Mutating a minibinder against an unannotated freshwater protein

The target is an unannotated protein from a freshwater metagenome, or possibly one domain of it.

Target sequence: MDEKTGAVIIGDAVLGDSVLHADGAPAFPPTYRFVEAYRASIRLLKGMNPTEVLTSHYPRYKGQDGIDFLDTSLAYTDLAERVALETITQAGGPITLAEIIEKCHDRLGPWENPAYTFLSYPLLGHLEVLEGYKKIKRGKNAQAIPTWSLA

Starting binder sequence: NKLAIIFALLRFILFHFAGGDDDTAKELRELLEEVLKEKKITKKDMEKILELLEELLKDGDDAYDAMLIEAFLRFLKKADPEIKFPEEQ

A model of the two together, with the target as the first chain:
């Protein structure tokens, strides 16, 4: 944190609900991988009470807008985890990461193919969390590709 | 903007899947490094990238790599016929 301004430089550490193009349009999903570490980082930054948040891919956020960006980023992880579990539940049997993405990308953001391929990273992270809490279980299909189903 | 997204995907493939010592990984790495350095990809380049990813998926023994490669293959293949590649020379 910059001592004189209360500004926090985060670079690519927090990704909102989309990575953005230079003109501000959605480019691809936020590409966090290790969900609990990502959440912890956001909570730590929020606890610093920054007056300004400086980013690599987003507007310079001032005051409450910086806190709102951090809150949006954290809330997105809850949305992604819920949608991942709902998608697996609705499938009614084992499905792959690619199948999960195919079924749920439109609930997670505005990206079209092939941009939503990047959901591979956050969704894999959420699948690991859900598996760790024993909400889902891992299997394999005939091609030895990992699958997921309700535990 | 599809080409910009394709190049972003190719960078991920280079960093995460093309690091092995086998001939398939080396060939993929060399092709990706050339494509990314020139910032130009032909339809033939894309077809070769997809072929090499198929080979990595078939020969791989890492479950995490298999999940990611299978997803990348599926969505790149779905996008391939819709991409307007710059014409080769």

Every complex described here is a computed model, and every binding outcome is a prediction drawn from those models rather than a measurement.

The starting binder is the reference for round one, which puts asparagine in place of Leu68 and lysine in place of Glu70. The result is a large predicted loss, with no reliable placement of the binder. In the reference, Leu68 on helix 4 rests against the target's Ser120, Tyr121 and Leu124, and Glu70 against its Ile145. Polar asparagine probably suits that largely hydrophobic patch poorly, although the charge reversal may also contribute.

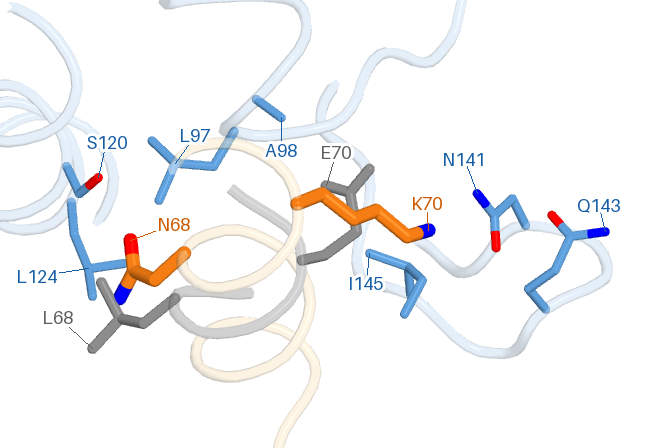
Asparagine in place of Leu68 and lysine in place of Glu70, overlaid on the earlier pose near the target's Ser120, Leu124 and Ile145, with old side chains gray, new ones orange and target residues blue. The close-ups each come from a single predicted structure, whose polar contacts are dashed; the text follows the consensus of the predictions, so the two can differ.

Round two tries serine in place of Met67 and valine in place of Ala71, and the prediction is essentially unchanged. Methionine reaches the target's Leu124, Pro146 and Trp148, whereas the short serine meets only Leu97. Valine keeps alanine's contact with the target's Ala98 and adds Leu97 and Ile101. The two changes may offset each other, and neither is kept.

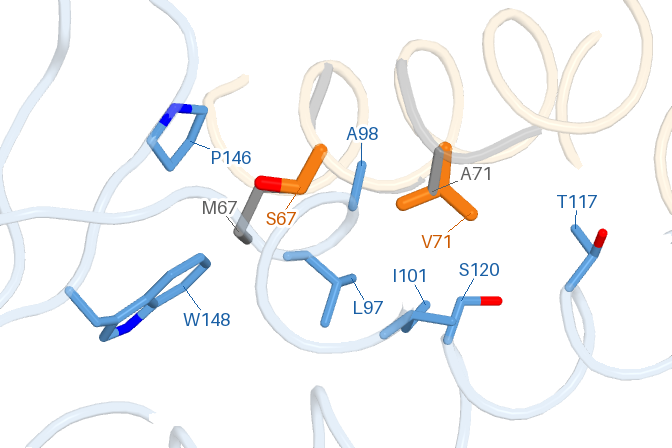
Serine in place of Met67 and valine in place of Ala71, with the target's Leu97, Ala98, Ile101, Pro146 and Trp148.

With glycine in place of Ala8, methionine in place of Phe72 and tryptophan in place of Ala79, round three comes out far behind in the prediction. The original residues touch the target's Phe118, Thr117 and Pro114, respectively, and the variant has no dependable pose. Glycine could loosen helix 1, methionine gives up a rigid ring, and tryptophan may be too bulky for alanine's space.

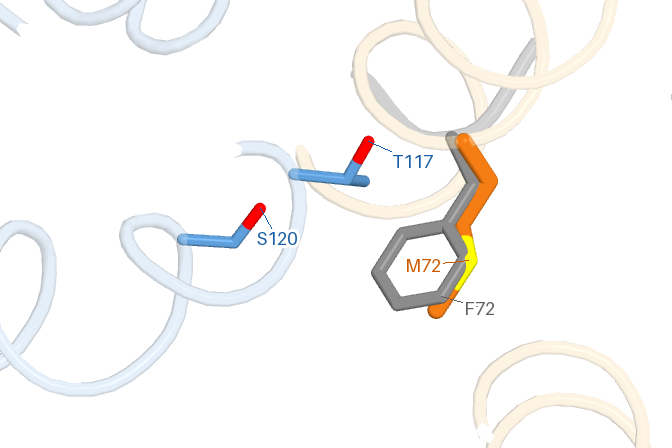
Methionine in place of Phe72, superimposed on the earlier pose beside the target's Thr117 and Ser120.

Round four, tyrosine in place of His16 and isoleucine in place of Ala66, yields a predicted gain. Tyrosine stays against the target's Tyr121, though without histidine's hydrogen bond. Where alanine only grazes the target's Ile145, isoleucine lies against both Ile145 and Pro146, and the binder's Met67 now also reaches the target's Leu97. Fuller hydrophobic coverage is a plausible cause, but the mutations are not tested apart. This variant becomes the reference.

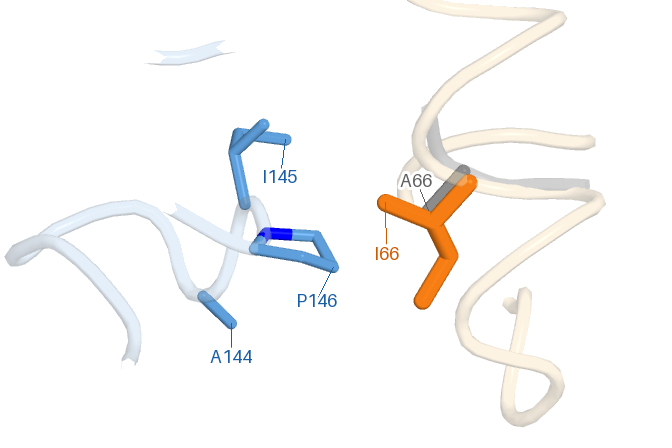
Isoleucine in place of Ala66, with the target's Ala144, Ile145 and Pro146.

Round five brings glutamine in place of Ile5, aspartate in place of Glu70 and valine in place of Phe75. The predicted loss is large, and the binder cannot be placed with confidence. In the reference, Ile5 covers the target's Pro114 and Ala115, while Glu70 touches its Ile145. Phe75 nestles among the target's Ala98, Ile101, Glu102, Asn113, Tyr116 and Thr117, a space that valine is probably too small to fill.

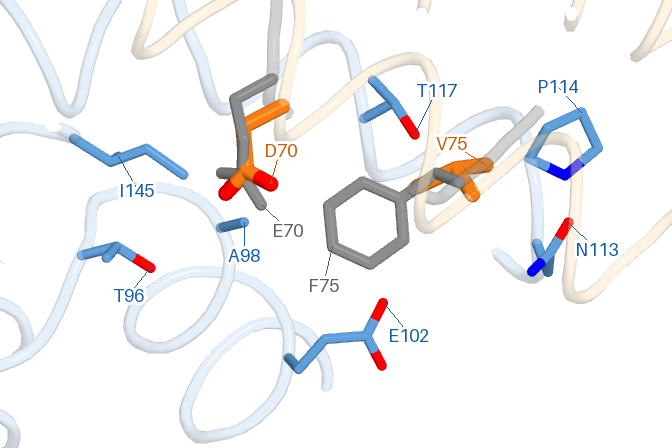
Valine in place of Phe75 and aspartate in place of Glu70, with the target's Ala98, Glu102, Asn113, Thr117 and Ile145.

Threonine in place of Ile5, leucine in place of Tyr64 and glutamine in place of Glu70 leave round six far behind in the prediction, again without a trustworthy pose. Tyr64 lies against the target's Leu124 and hydrogen-bonds to its Glu128, a bond leucine cannot make. Threonine offers less hydrophobic surface to the target's Pro114 and Ala115, and glutamine removes a charge beside its Ile145. Any of these could matter.

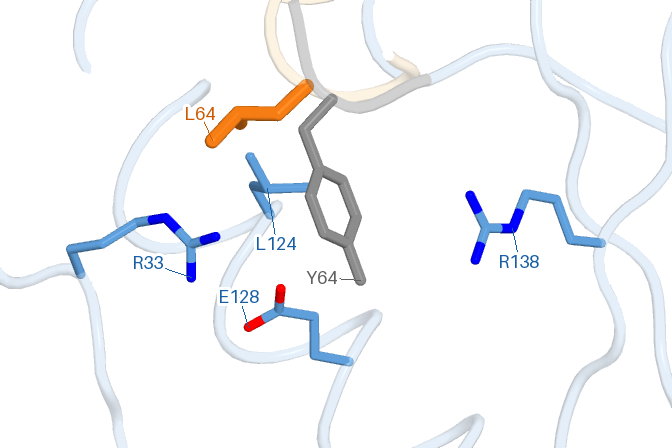
Leucine in place of Tyr64, overlaid on the earlier pose among the target's Arg33, Leu124, Glu128 and Arg138.

In round seven, aspartate in place of Glu70 and threonine in place of Arg74 come out about level in the prediction. Aspartate still touches the target's Ile145. Threonine retains arginine's contact with the target's Ala98 but gives up the salt bridge to Glu102, which therefore seems dispensable. The reference stays as it is.

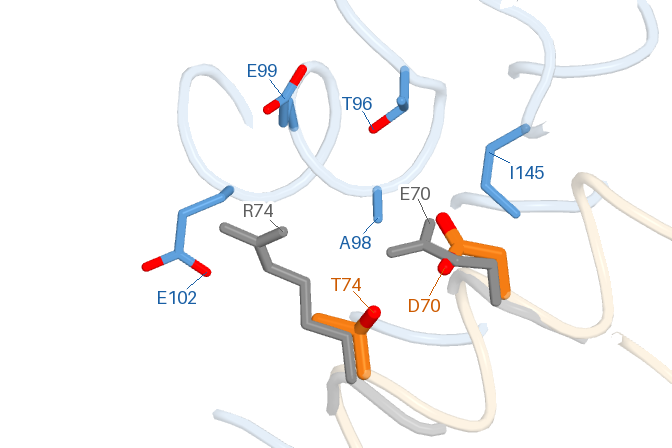
Aspartate in place of Glu70 and threonine in place of Arg74, with the target's Ala98, Glu102 and Ile145.

Round eight pairs glutamate in place of Ala63 with valine in place of Ala71, for a predicted loss. Alanine at 63 hardly reaches the target's Arg138 and Pro146, whereas glutamate forms a salt bridge with the first and leans on the second. Valine again adds the target's Leu97 and Ile101. However, the binder's Tyr16, Leu57 and Leu68 lose touch with the target's Tyr121, Ile145 and Ser120, respectively, which suggests that the binder shifts to accommodate the changes.

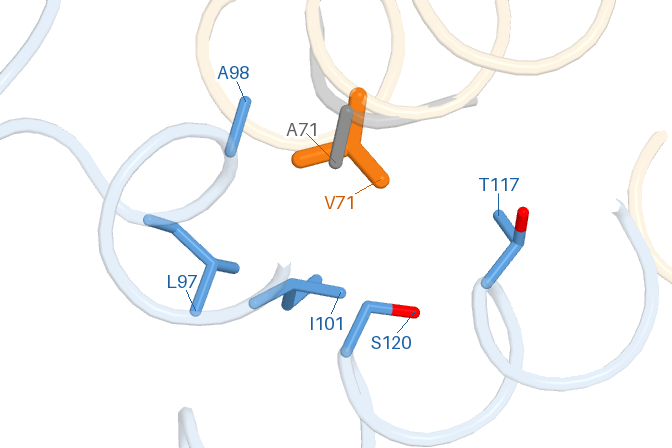
Valine in place of Ala71, with the target's Leu97, Ala98, Ile101 and Ser120.

Round nine introduces glutamate in place of each of Asp45, Ala63 and Tyr64, and it comes out ahead in the prediction. Position 45, on helix 3, has no lasting target contact before or after. Glu63 forms salt bridges with the target's Arg138 and Lys140 and rests on its Pro146. Glu64 stays against the target's Leu124 and trades tyrosine's hydrogen bond to Glu128 for a salt bridge to Arg33. Matching these basic residues apparently outweighs having a like charge near the target's Glu128, though no single mutation can be credited. All three carry forward in the new reference.

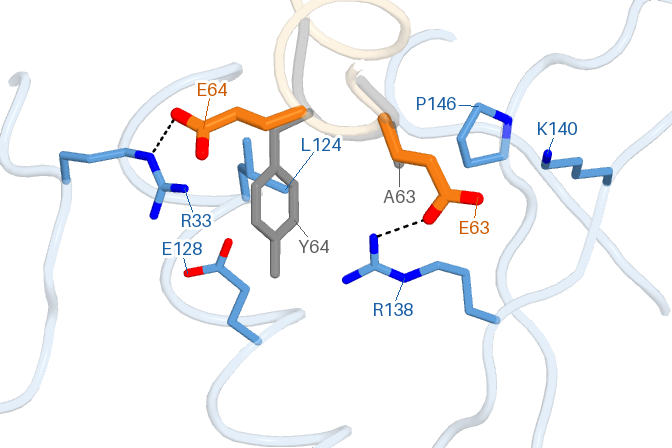
Glutamate in place of Ala63 and of Tyr64, with the target's Arg33, Leu124, Glu128, Arg138 and Lys140.

A large predicted loss follows in round ten from arginine in place of Lys2, leucine in place of Ile5 and isoleucine in place of Leu9. Arginine exchanges contact with the target's Pro114 for a salt bridge to Glu112, while positions 5 and 9 keep their partners. On helix 4, the binder's Phe72 parts from the target's Tyr121, and Ala79 from its Pro114. The contacts hardly explain so large a drop, but side-chain shape on helix 1 may matter.

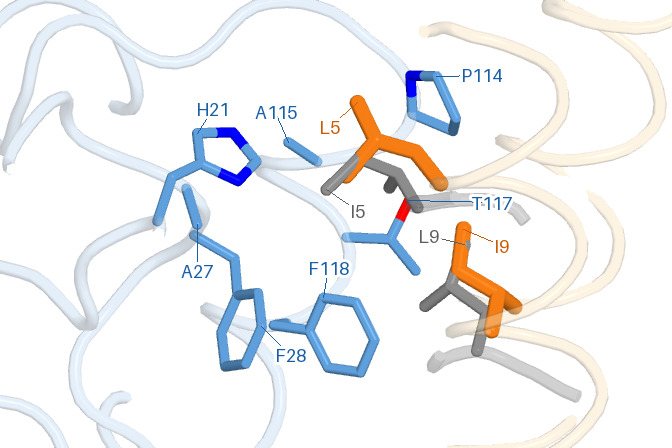
Leucine in place of Ile5 and isoleucine in place of Leu9, with the target's Pro114, Ala115, Thr117 and Phe118.

Round eleven uses glutamine in place of Ile5, lysine in place of Glu47 and valine in place of Ala71, and falls far behind in the prediction. Glutamine keeps the target's Pro114 but loses Ala115, and position 47 has no stable contact either way. Valine extends to the target's Leu97, Ile101 and Thr117, yet the binder's Leu9, Tyr16 and Leu68 separate from the target's Thr117, Tyr121 and Ser120, respectively. Added contacts at one position can evidently come with losses elsewhere.

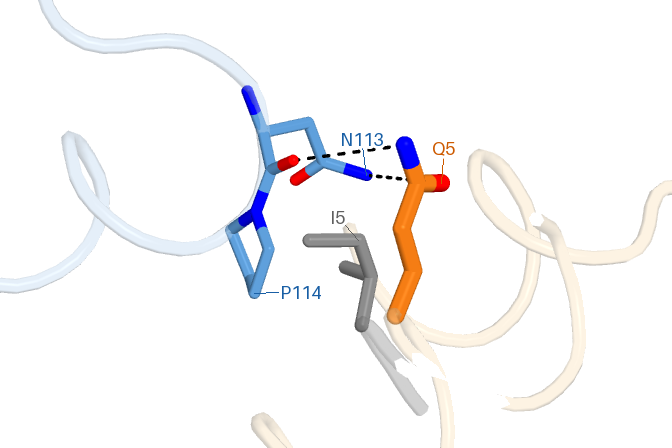
Glutamine in place of Ile5 beside the target's Asn113 and Pro114, with the old binder overlaid on the new pose.

Glutamine in place of Leu9, isoleucine in place of Phe12 and tryptophan in place of Glu70 give round twelve a large predicted loss, with no convincing pose. In the reference, Leu9 and Phe12 together cover the target's Pro114, Thr117, Phe118 and Tyr121. A polar amide and the removal of a ring probably weaken this hydrophobic cluster, and tryptophan may crowd the target's Ile145.

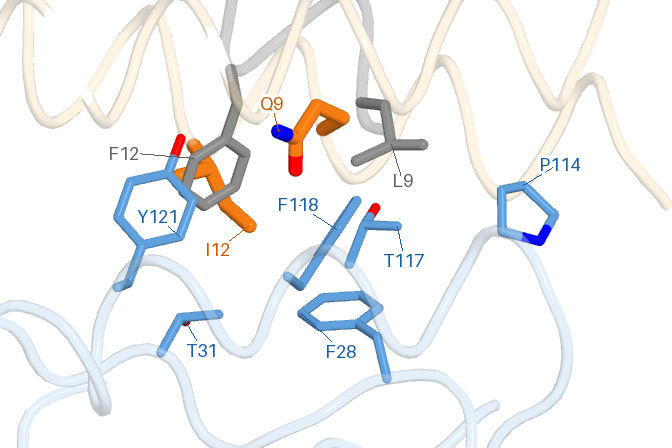
Glutamine in place of Leu9 and isoleucine in place of Phe12, with the target's Pro114, Thr117, Phe118 and Tyr121.

Round thirteen has arginine in place of both Ala8 and Leu9, with leucine in place of Ala79. It finishes far behind in the prediction. Arg8 adds the target's Phe28, Leu79 adds its Asn113, and Arg9 hydrogen-bonds to its Thr117, Ser120 and Tyr121 while leaving Pro114. Meanwhile the binder's Phe72 loses its target contacts, and Phe75 its backbone hydrogen bond to the target's Asn113. The new bonds probably cannot repay the cost of putting charge into a hydrophobic cluster.

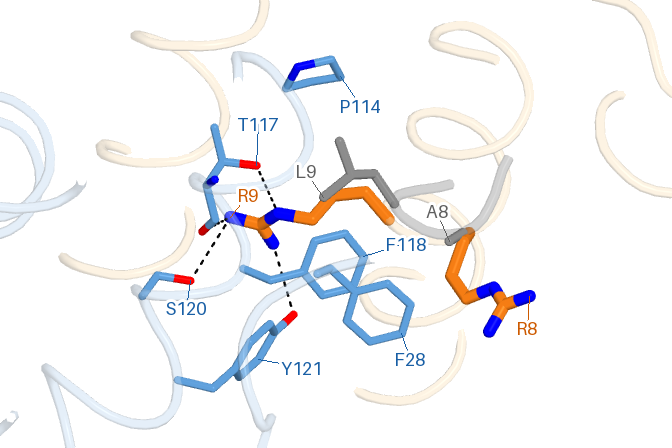
Arginine in place of Ala8 and of Leu9, with the target's Phe28, Thr117, Phe118, Ser120 and Tyr121.

For round fourteen, the mutations are serine in place of Asn1, phenylalanine in place of Leu9 and valine in place of Ala71, and the predicted loss is large. Position 1 makes no steady contact, phenylalanine keeps leucine's partners, and valine again widens its reach. The binder's Ala8, Tyr16 and Leu68 come away from the target's Phe118, Tyr121 and Ser120, respectively, as though the larger side chains prop the surfaces apart.

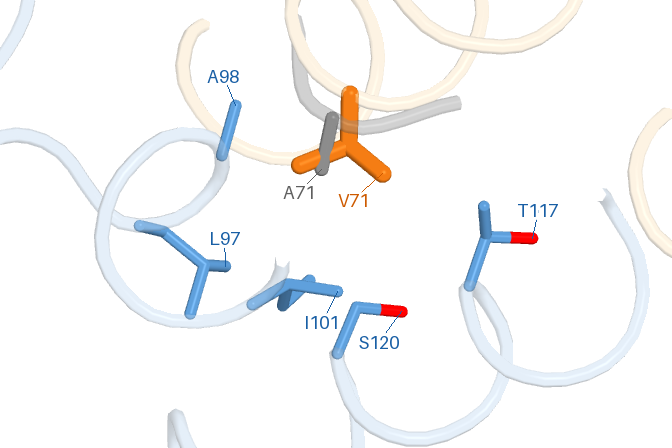
Valine in place of Ala71, among the target's Leu97, Ala98, Ile101, Thr117 and Ser120.

Round fifteen, tyrosine in place of Phe72 and alanine in place of Pro86, makes no appreciable difference to the prediction. Tyrosine preserves the ring's contacts with the target's Thr117 and Tyr121 and adds a hydrogen bond to the latter, perhaps only replacing a bond to water. Position 86 sits in a loop without lasting target contact. Neither mutation is retained.

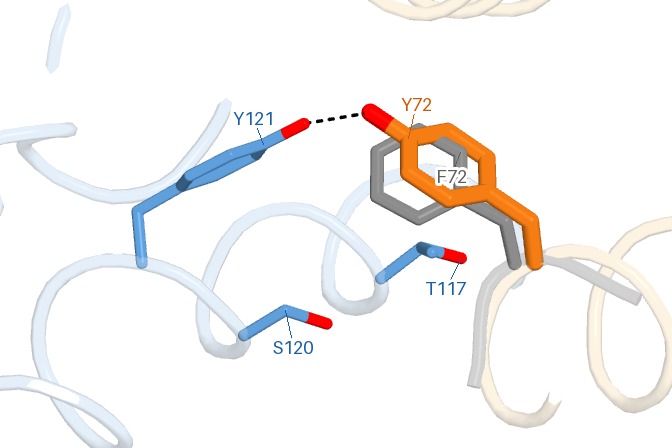
Tyrosine in place of Phe72, with the target's Thr117, Ser120 and Tyr121.

With aspartate in place of Glu70 and tyrosine in place of Phe75, round sixteen shows a large predicted loss. Aspartate still meets the target's Ile145. Tyrosine hydrogen-bonds to the target's Glu102 and stays against Tyr116 and Thr117, but loses Ala98, Ile101 and Asn113. The binder's Lys78 also loses its hydrogen bond to the target's Tyr116. Since aspartate appeared tolerated in round seven, the likelier cause is the added hydroxyl displacing the ring.

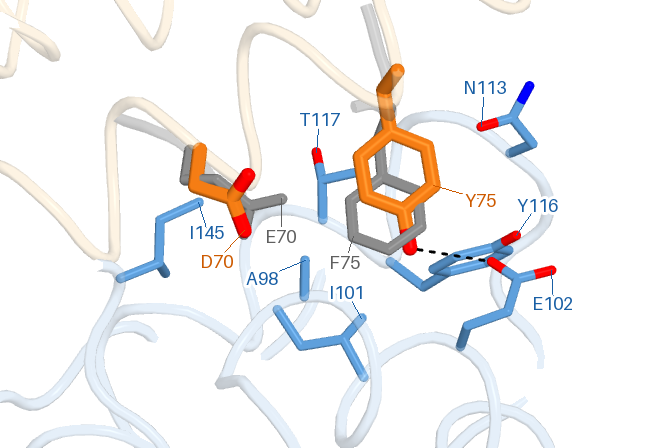
Aspartate in place of Glu70 and tyrosine in place of Phe75, with the target's Ala98, Ile101, Glu102, Tyr116 and Ile145.

Round seventeen combines isoleucine in place of Phe12, valine in place of Ala71 and leucine in place of Ala79, and lands far behind in the prediction. Positions 12 and 79 keep their partners, and valine adds the same ones as in round fourteen. The binder's Ile6, Leu9 and Ile66 lose the target's Pro114, Thr117 and Pro146, respectively. These scattered losses suggest a poorer overall fit, without singling out a mutation.

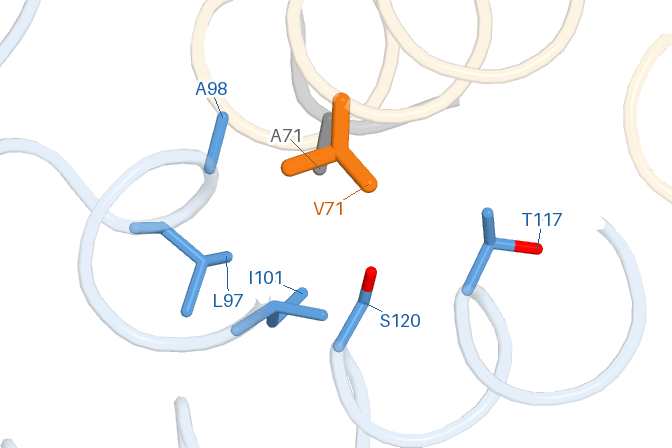
Valine in place of Ala71, shown with the target's Leu97, Ala98, Ile101 and Thr117.

The best design is the reference from round nine, with tyrosine in place of His16, isoleucine in place of Ala66, and glutamate in place of Asp45, Ala63 and Tyr64. It shows a large predicted gain over the starting binder, and its interface is modelled with confidence.

Final binder sequence: NKLAIIFALLRFILFYFAGGDDDTAKELRELLEEVLKEKKITKKEMEKILELLEELLKDGDDEEDIMLIEAFLRFLKKADPEIKFPEEQ

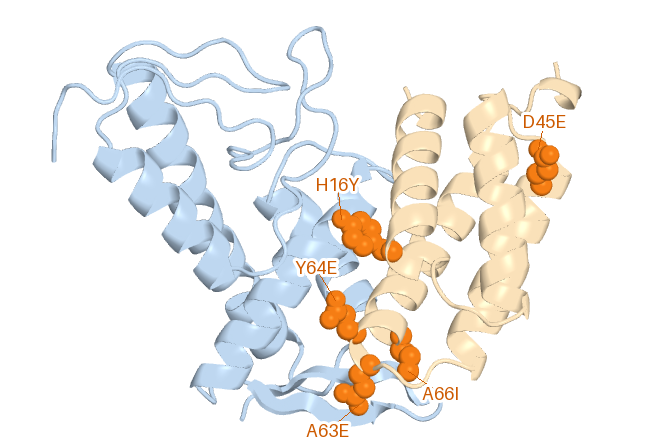
The whole final complex, with the target pale blue, the binder pale orange and side chains that differ from the start as orange spheres.

Against this target, the predictions favor a closely fitted hydrophobic center. On the binder's helix 1, Ile5, Ala8, Leu9 and Phe12 cover the target's surface from Pro114 to Tyr121, with Tyr16 at the edge. On helix 4, they favor leucine at 68, an aromatic ring at 72 and phenylalanine at 75. Beside this center, the better designs put isoleucine at 66 against the target's Ile145 and Pro146, and the best adds glutamates at 63 and 64 facing the target's Arg33, Arg138 and Lys140. Shorter side chains at binder positions 70 and 74 seem tolerated.

The predictions disfavor variants with polar or charged residues at binder positions 5, 9 and 68, reshaped side chains at 5, 9 and 12, or valine or tyrosine at 75. Alanine looks the safer choice at 8, 71 and 79, since no variant with a larger residue there comes out ahead. Because every round changes several positions, these preferences are inferences, but together they argue against adding bulk or hydrogen bonds at the expense of the existing hydrophobic fit.